Editing a nanobody against a Nocardia ANTAR domain-containing protein

The target is an ANTAR domain-containing protein from Nocardia, or possibly one domain of it: MTIYTTDDWCMTSDRSHESAVRVADGWTLAWRCSWLPDRLLTRAQALAAMVLAEIVADGGCQHDERLQGRVIASAGELGIPVEQAVFVLSRRRSA

The starting binder is a 118-residue nanobody: EVQLVESGGGLVQPGGSLRLSCAASGFTISKHDISWVRQAPGKGLEWIGRISKSGSAGYNPSLQSLVTISRDNSKNTLYLQMNSLRAEDTATYYCAREDHDEDRFEYWGQGTTVTVSS

Predicted starting complex, target first:
């Protein structure tokens, strides 16, 4: 799994079409991720969103305890249920 | 003392082009990420784009076909080229230095005003 950060303003992946970018919100900065377009995120949350996007793009984590731990941690960072994240991302893969 | 001074604003006709400048002093622009932002009268701040330390530029998707950010490190100056200007581009334009540790802009200039009117 490989997430690339370009000059700390853009996150991309070689396994998922999802991305995250640093954006302005007034005079503050935040991140916006493609599969969470209505949320402004911290850098940690943006990275968590990208980790989830990669895992779902690779077909999930049902048989890999290390990936399951990463899914739980990443969903926790985002403050959303694991099932909700997988549902949204799975639909974006199929579309 | 860190300073950013925007210039190059003025009156321009619809369809026209304009290049804005941001002269920096008290720091080296190639060591920082610097954005252009704008504020139309009565509106909130709108992000235009950034040029990173490495020289890579990123843009607001709604504006990316109309603007180009560049810099001249020897003059410690960055530029905003704007094309196909419309009345909705009337605003005060600022350059602003990003602080990624505090997730905010930490310095900005007084702005330069662009008026697009026929």
């Amino acid at each position: 799994m490989t997430i690339y950060t370009t000059d700390d303003w853009c996150m991309t992946s070689d396994r998922s079409h999802e991305s995250a970018v640093r954006v302005a919100d007034g005079w503050t900065l935040a991140w916006r991720c493609s599969w969470l377009p209505d949320r402004l995120l911290t850098r940690a949350q943006a990275l968590a969103a990208m980790v989830l996007a990669e895992i779902v793009a690779d077909g999930g984590c049902q048989h890999d305890e290390r990936l399951q731990g990463r899914v739980i941690a990443s969903a926790g960072e985002l403050g959303i249920p694991v099932e909700q994240a997988v549902f949204v991302l799975s639909r974006r893969r199929s579309a | 003392e860190v300073q950013l001074v925007e210039s190059g604003g003025g009156l321009v006709q619809p369809g026209g082009s304009l290049r804005l400048s941001c002269a920096a002093s008290g720091f080296t622009i190639s060591k920082h990420d610097i954005s252009w932002v704008r504020q139309a009268p009565g509106k909130g701040l709108e992000w235009i784009g950034r040029i990173s330390k490495s020289g890579s530029a990123g843009y607001n998707p709604s504006l990316q076909s109309l603007v180009t950010i560049s810099r001249d490190n020897s003059k410690n100056t960055l530029y905003l080229q704007m094309n196909s200007l419309r009345a909705e581009d009337t605003a005060t334009y600022y350059c602003a230095r990003e602080d990624h540790d505090e997730d905010r802009f930490e310095y900005w200039g007084q702005g330069t005003t662009v008026t697009v009117s026929s």

The site lies mostly on the target's strands and loops. Target Ala24, Gly26, Trp27 and Leu29 form a largely nonpolar patch, where the nanobody's framework residues Val37, Leu45, Tyr94 and Trp108 gather around Trp27. Elsewhere the target offers acidic Asp7 and Asp8, aromatic Trp9 and basic Arg22, which meet the binding loops CDR2 and CDR3.

All structures and binding effects described here come from computation, and none has been measured. Residues are numbered sequentially along each chain, without an antibody numbering scheme. Every edit is to the nanobody, and each candidate is built from and compared with the current lead, initially the starting design.

1. Arg50Leu and Asp103Trp change two partners of target Arg22. In CDR2, Arg50 hydrogen-bonds to its backbone and rests against both it and target Trp9. In CDR3, Asp103 forms a salt bridge with it and a backbone hydrogen bond with target Leu29. The modelled interaction gets weaker. No reliable pose emerges, but hydrophobic side chains probably cannot replace the polar bonds to Arg22.

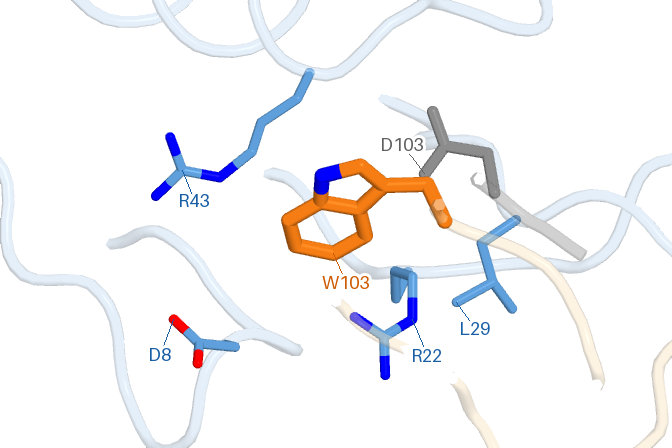
Asp103Trp beside target Asp8, Arg22, Leu29 and Arg43, with the old side chain in gray, the new one in orange and target residues in blue. In every panel, a dashed line is a polar contact in that particular model; the text goes by what most predictions agree on, which may be fewer bonds.

2. Asp33Asn alters a CDR1 residue that grazes target Asp7, while Asp103Ser replaces the acid paired with target Arg22. This candidate is expected to be a much weaker binder. Its contacts are uncertain, though serine cannot form a salt bridge, which may explain part of the loss.

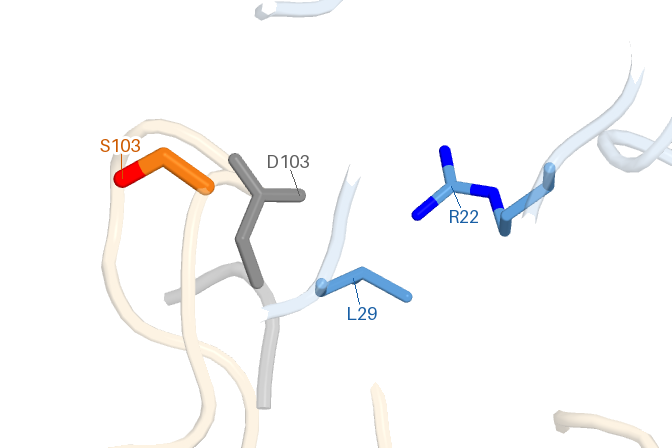
Asp103Ser with target Arg22 and Leu29.

3. Ala57Tyr enlarges a CDR2 residue at the edge of target Trp9. Phe105His changes a CDR3 residue that lies against target Ala24, Trp27 and Leu29 and shares a backbone hydrogen bond with Trp27. The modelled interaction gets far weaker. The placement is unresolved, but a smaller, more polar ring plausibly suits this nonpolar patch less well.

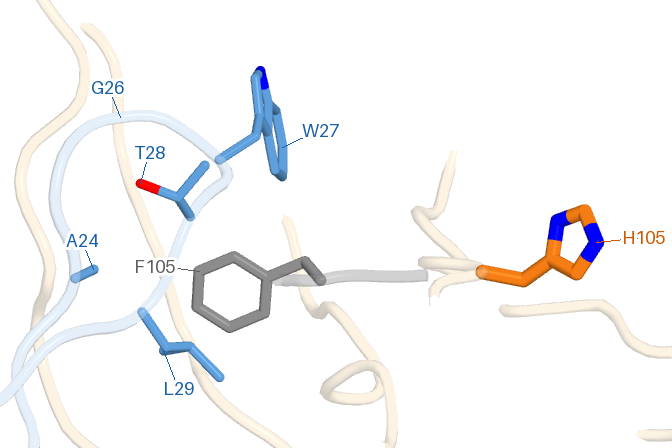
Phe105His, overlaid on the current lead's pose, among target Ala24, Trp27 and Leu29.

4. Ala57Lys and Gly58Pro change neighbouring CDR2 residues that only brush target Trp9. A weaker binder is expected. There is no dependable pose to explain why, although proline may restrict a backbone that glycine leaves flexible.

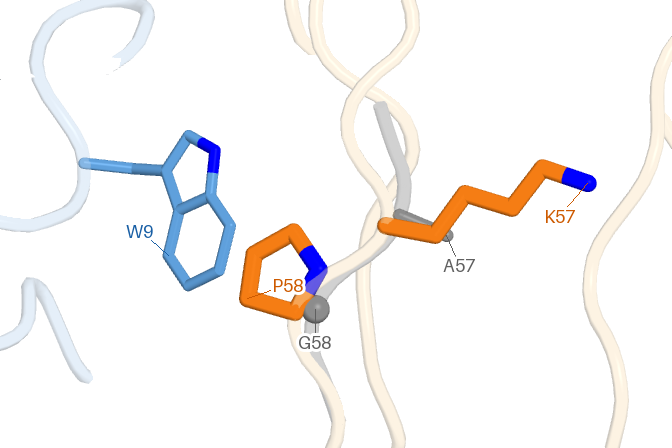
Gly58Pro and Ala57Lys near target Trp9, overlaid on the current lead's pose.

5. Arg104Tyr replaces a residue in light contact with target Trp27, Thr28 and Leu29, and Phe105Pro replaces the ring on the nonpolar patch. The modelled interaction weakens sharply. The new contacts are unknown, but proline offers less packing surface and could disturb the backbone pairing with target Trp27.

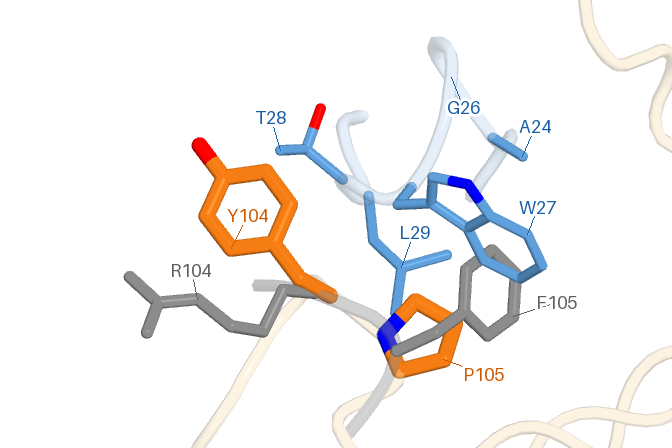
Phe105Pro and Arg104Tyr, overlaid on the current lead's pose, with target Ala24, Trp27, Thr28 and Leu29.

6. Arg50Lys keeps a positive charge beside target Trp9 and Arg22, and Phe105Ile keeps a hydrophobic group beside target Trp27. The result is expected to be a far weaker binder, with no settled position on the target. Shape may matter as well as chemical class: lysine lacks arginine's flat, hydrogen-bonding tip, and branched isoleucine cannot mimic a ring.

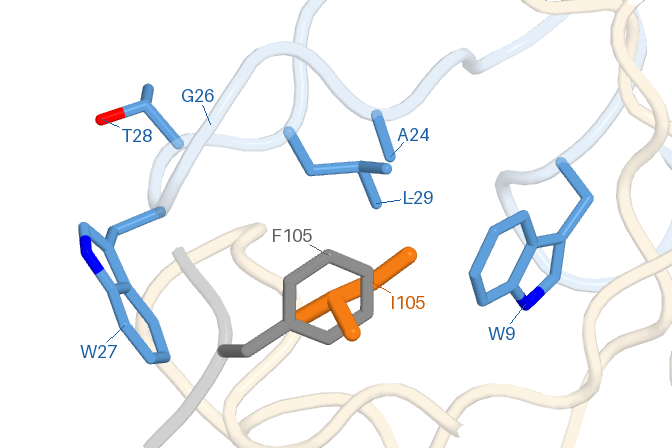
Phe105Ile with target Trp9, Ala24, Trp27 and Leu29.

7. Ala57Val adds bulk at a faint contact with target Trp9, and Asp103Met changes the salt-bridge partner of target Arg22. The modelled interaction becomes much weaker. Its geometry is unclear, but uncharged methionine presumably gives up the attraction to the arginine.

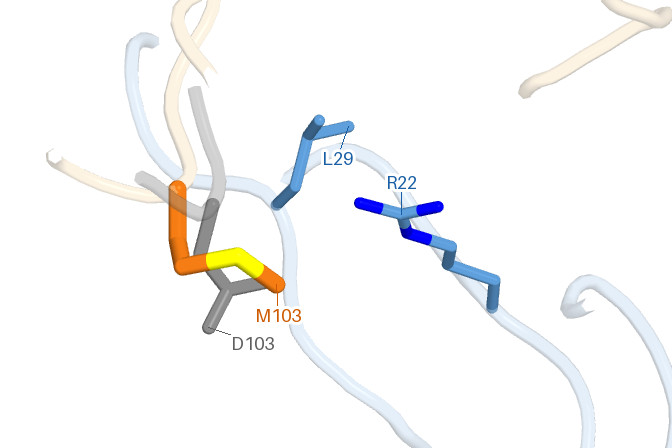
Asp103Met beside target Arg22 and Leu29.

8. Ala57Thr, again at the fringe of target Trp9, comes with His100Asp in CDR3. His100 hydrogen-bonds to target Asp8 and sits against both it and target Arg22. A much weaker binder is expected. Although no pose can be trusted, a likely cause is repulsion between the new acid and Asp8.

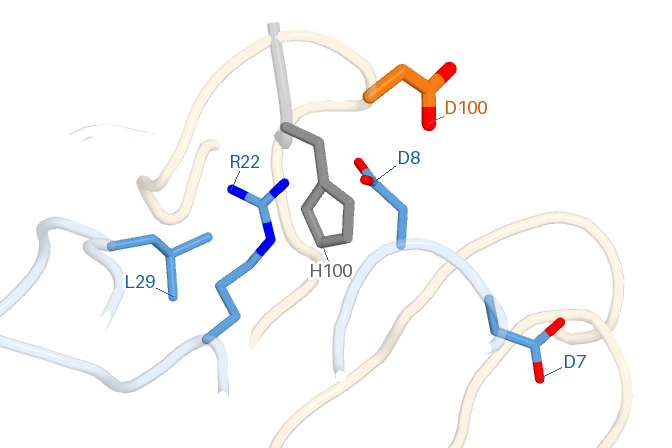
His100Asp, overlaid on the current lead's pose, near target Asp7, Asp8, Arg22 and Leu29.

9. Ala57Val and Ala96Asp change residues that skim target Trp9 and Trp27, respectively, while Asp103Tyr replaces the acid facing target Arg22. The modelled interaction gets far weaker, and the contacts cannot be assigned. Losing the salt bridge and putting a charge near the nonpolar patch could both contribute.

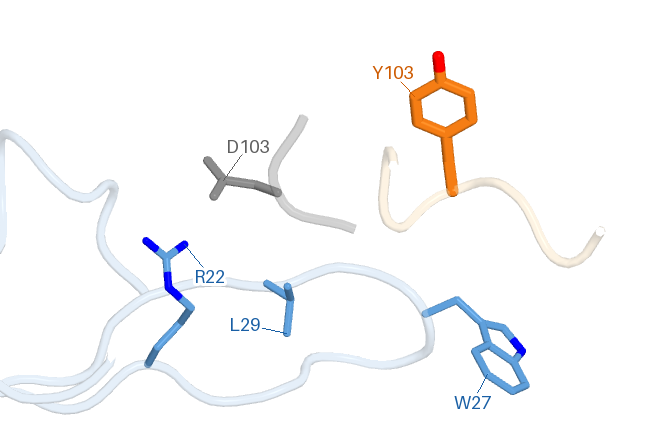
Asp103Tyr, overlaid on the current lead's pose, with target Arg22, Trp27 and Leu29.

10. Ser52Thr alters a CDR2 residue that hydrogen-bonds to target Asp7. Ser56Leu changes one that lightly touches target Thr6, Asp7 and Trp9, and Ala96Val changes one that grazes target Trp27. This is expected to be a weaker binder. The pose is uncertain, but threonine's extra methyl group may disturb the hydrogen bond, and leucine offers nothing to Asp7's charge.

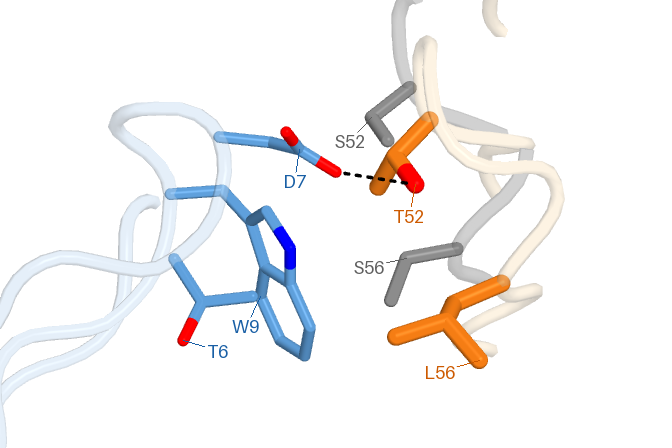
Ser52Thr and Ser56Leu beside target Thr6, Asp7 and Trp9.

11. Asp103Ser replaces the partner of target Arg22, and Phe105Tyr adds a hydroxyl to the ring against target Ala24, Trp27 and Leu29. The modelled interaction is much weaker, with no clear arrangement. The missing salt bridge could be enough to explain this, so the candidate says little about tyrosine itself.

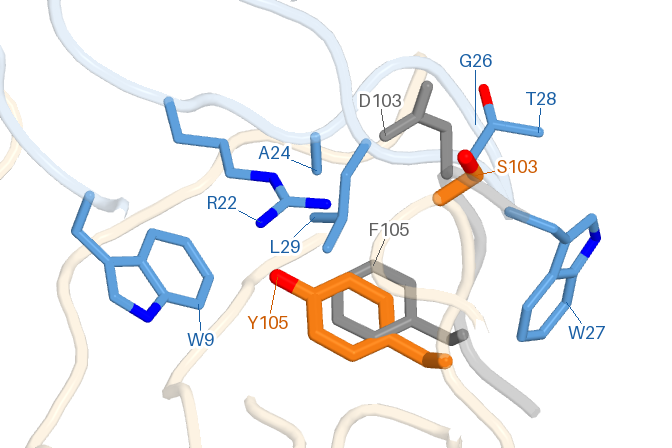
Phe105Tyr and Asp103Ser with target Arg22, Ala24, Trp27 and Leu29.

12. His100Arg and Asp103Tyr change the CDR3 residues bonded to target Asp8 and Arg22, respectively. A far weaker binder is expected. The new contacts are unresolved, but adding a positive charge while removing a negative one plausibly makes the loop a poor neighbour for Arg22.

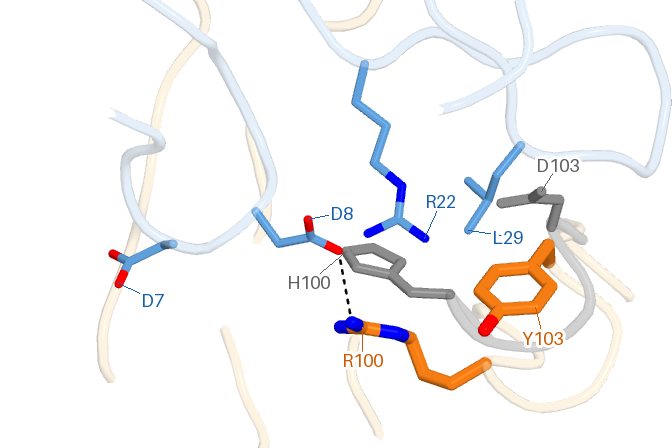
His100Arg and Asp103Tyr near target Asp7, Asp8, Arg22 and Leu29.

13. Asp33Tyr and Ser54Phe put aromatic rings near target Asp7, which Asp33 brushes and Ser54 holds through a hydrogen bond. The modelled interaction weakens greatly, and the starting design remains the current lead. Without a reliable pose, crowding around this acidic loop is only a possible explanation.

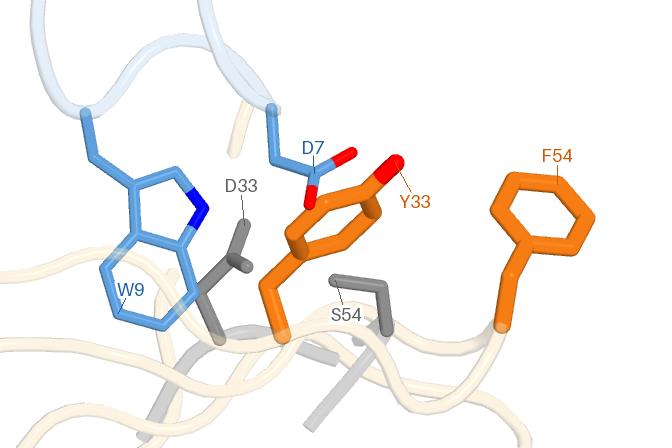
Asp33Tyr and Ser54Phe with target Asp7 and Trp9.

14. Ser56Arg lengthens the residue that lightly touches target Thr6, Asp7 and Trp9. Asp101Glu and Glu106Asp change CDR3 residues with no consistent target contact. The modelled interaction gets stronger, and all three edits pass into the current lead. Arg56 forms a salt bridge with target Asp7 and lies against target Thr6 and Trp9, while the two acids still make no lasting contact. Arginine's reach and charge probably account for the gain, although that edit is not tested alone.

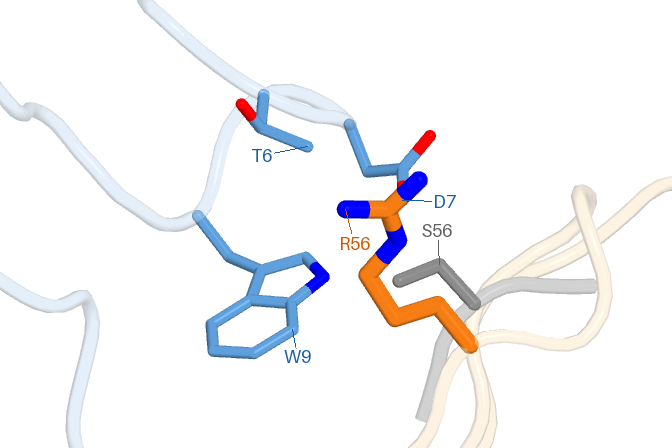
Ser56Arg beside target Thr6, Asp7 and Trp9.

15. Ser54Ala removes a hydroxyl bonded to target Asp7, and Gly58Arg adds a side chain where glycine grazes target Trp9. This candidate is expected to be a stronger binder and becomes the current lead, keeping both edits. Ala54 has no consistent contact, but Arg58 rests against target Trp9 and Cys10, and the nanobody's Trp47 and Glu98 now meet Trp9 too. Meanwhile, Arg50 loses its hydrogen bond to target Arg22, Ser52 loses its bond to target Asp7, and Arg104 slips off target Thr28. Fuller packing around Trp9 seems to outweigh these losses, though the two edits' effects cannot be separated.

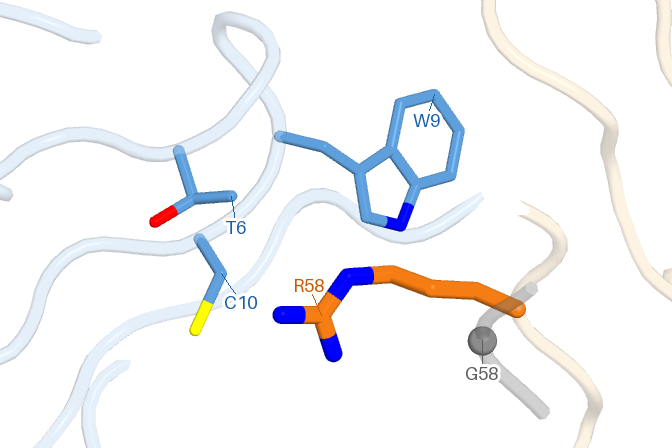
Gly58Arg with target Thr6, Trp9 and Cys10.

16. Ser52Tyr enlarges a residue resting on target Asp7, Ala96Tyr enlarges one just touching target Trp27, and Glu98Asp shortens one against target Trp9 and Leu29. The modelled interaction gets much weaker. No dependable structure results, but the tyrosines may crowd the interface, and aspartate may fall short of glutamate's contacts.

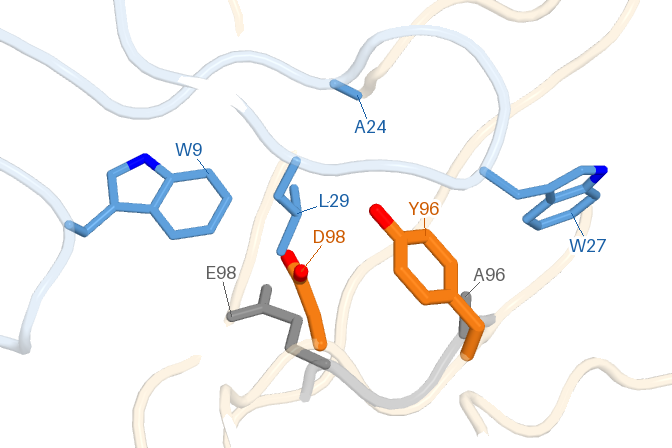
Glu98Asp and Ala96Tyr, overlaid on the current lead's pose, with target Trp9, Ala24, Trp27 and Leu29.

17. Glu98Tyr changes the residue against target Trp9 and Leu29, and Phe105Leu changes the ring on target Ala24, Trp27 and Leu29. The expected result is a far weaker binder. Its contacts are uncertain, but leucine may cover the patch less fully, and tyrosine may not fit where flexible glutamate does.

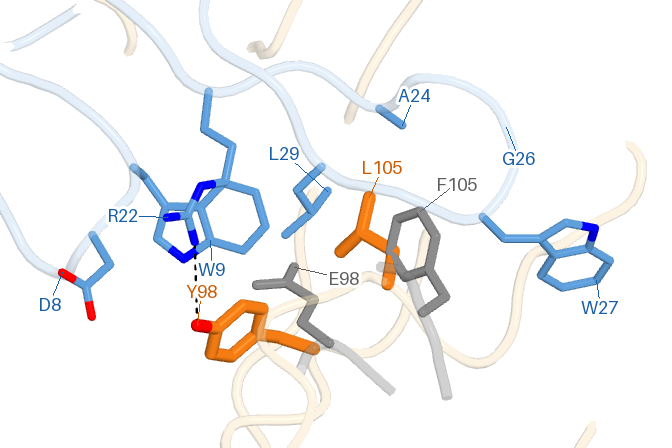
Phe105Leu and Glu98Tyr among target Trp9, Ala24, Trp27 and Leu29.

18. His32Tyr changes a CDR1 residue with no regular target contact. Arg56Ser restores serine at the salt bridge to target Asp7, and Arg104Ile replaces a residue that skims target Trp27, Thr28 and Leu29. The modelled interaction becomes much weaker, so the current lead stands. The pose is unresolved, and while the lost salt bridge is a likely contributor, either of the other edits could also matter.

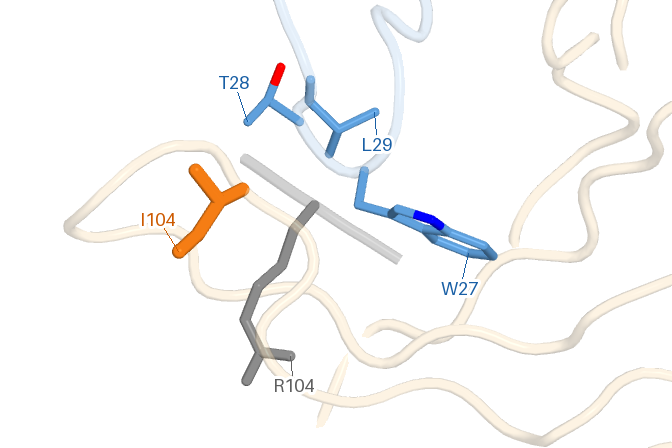
Arg104Ile beside target Trp27, Thr28 and Leu29.

The best design overall is candidate 15, which carries Ser54Ala, Ser56Arg, Gly58Arg, Asp101Glu and Glu106Asp: EVQLVESGGGLVQPGGSLRLSCAASGFTISKHDISWVRQAPGKGLEWIGRISKAGRARYNPSLQSLVTISRDNSKNTLYLQMNSLRAEDTATYYCAREDHEEDRFDYWGQGTTVTVSS

It is expected to be a much stronger binder than the starting design, and its interface is predicted with moderate confidence.

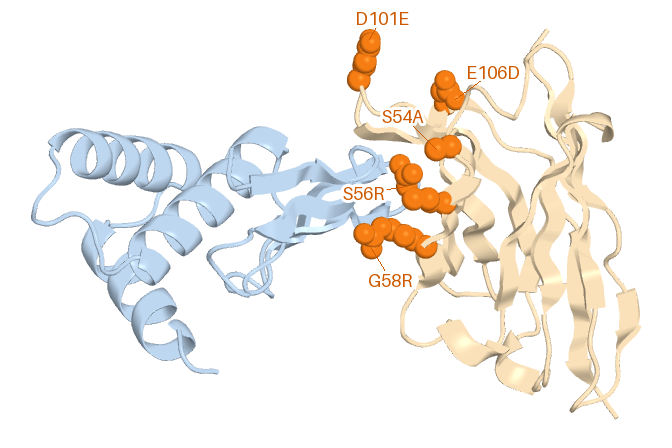
The whole final complex, with the target in pale blue, the nanobody in pale orange and the side chains that differ from the start as orange spheres.

For this target, the predictions favor a binder that covers both interface tryptophans and complements the nearby charges. Around target Trp27, that means hydrophobic and aromatic side chains: the nanobody's Val37, Leu45, Tyr94, Phe105 and Trp108. Around target Trp9, it means Trp47 and the long side chains of Arg50, Arg58 and Glu98. The favored polar partners are Arg56 for target Asp7, His100 for target Asp8 and Asp103 for target Arg22, with the CDR3 backbone hydrogen-bonded to target Trp27 and Leu29. The serine hydrogen bonds to target Asp7 appear dispensable once Arg56 and Arg58 are present.

The predictions disfavor every candidate that replaces the nanobody's His100, Asp103 or Phe105, as well as those that put aromatic rings at its positions 33, 52 or 54 near target Asp7. Because each of those edits comes with others, these are patterns to avoid rather than proven effects of single residues.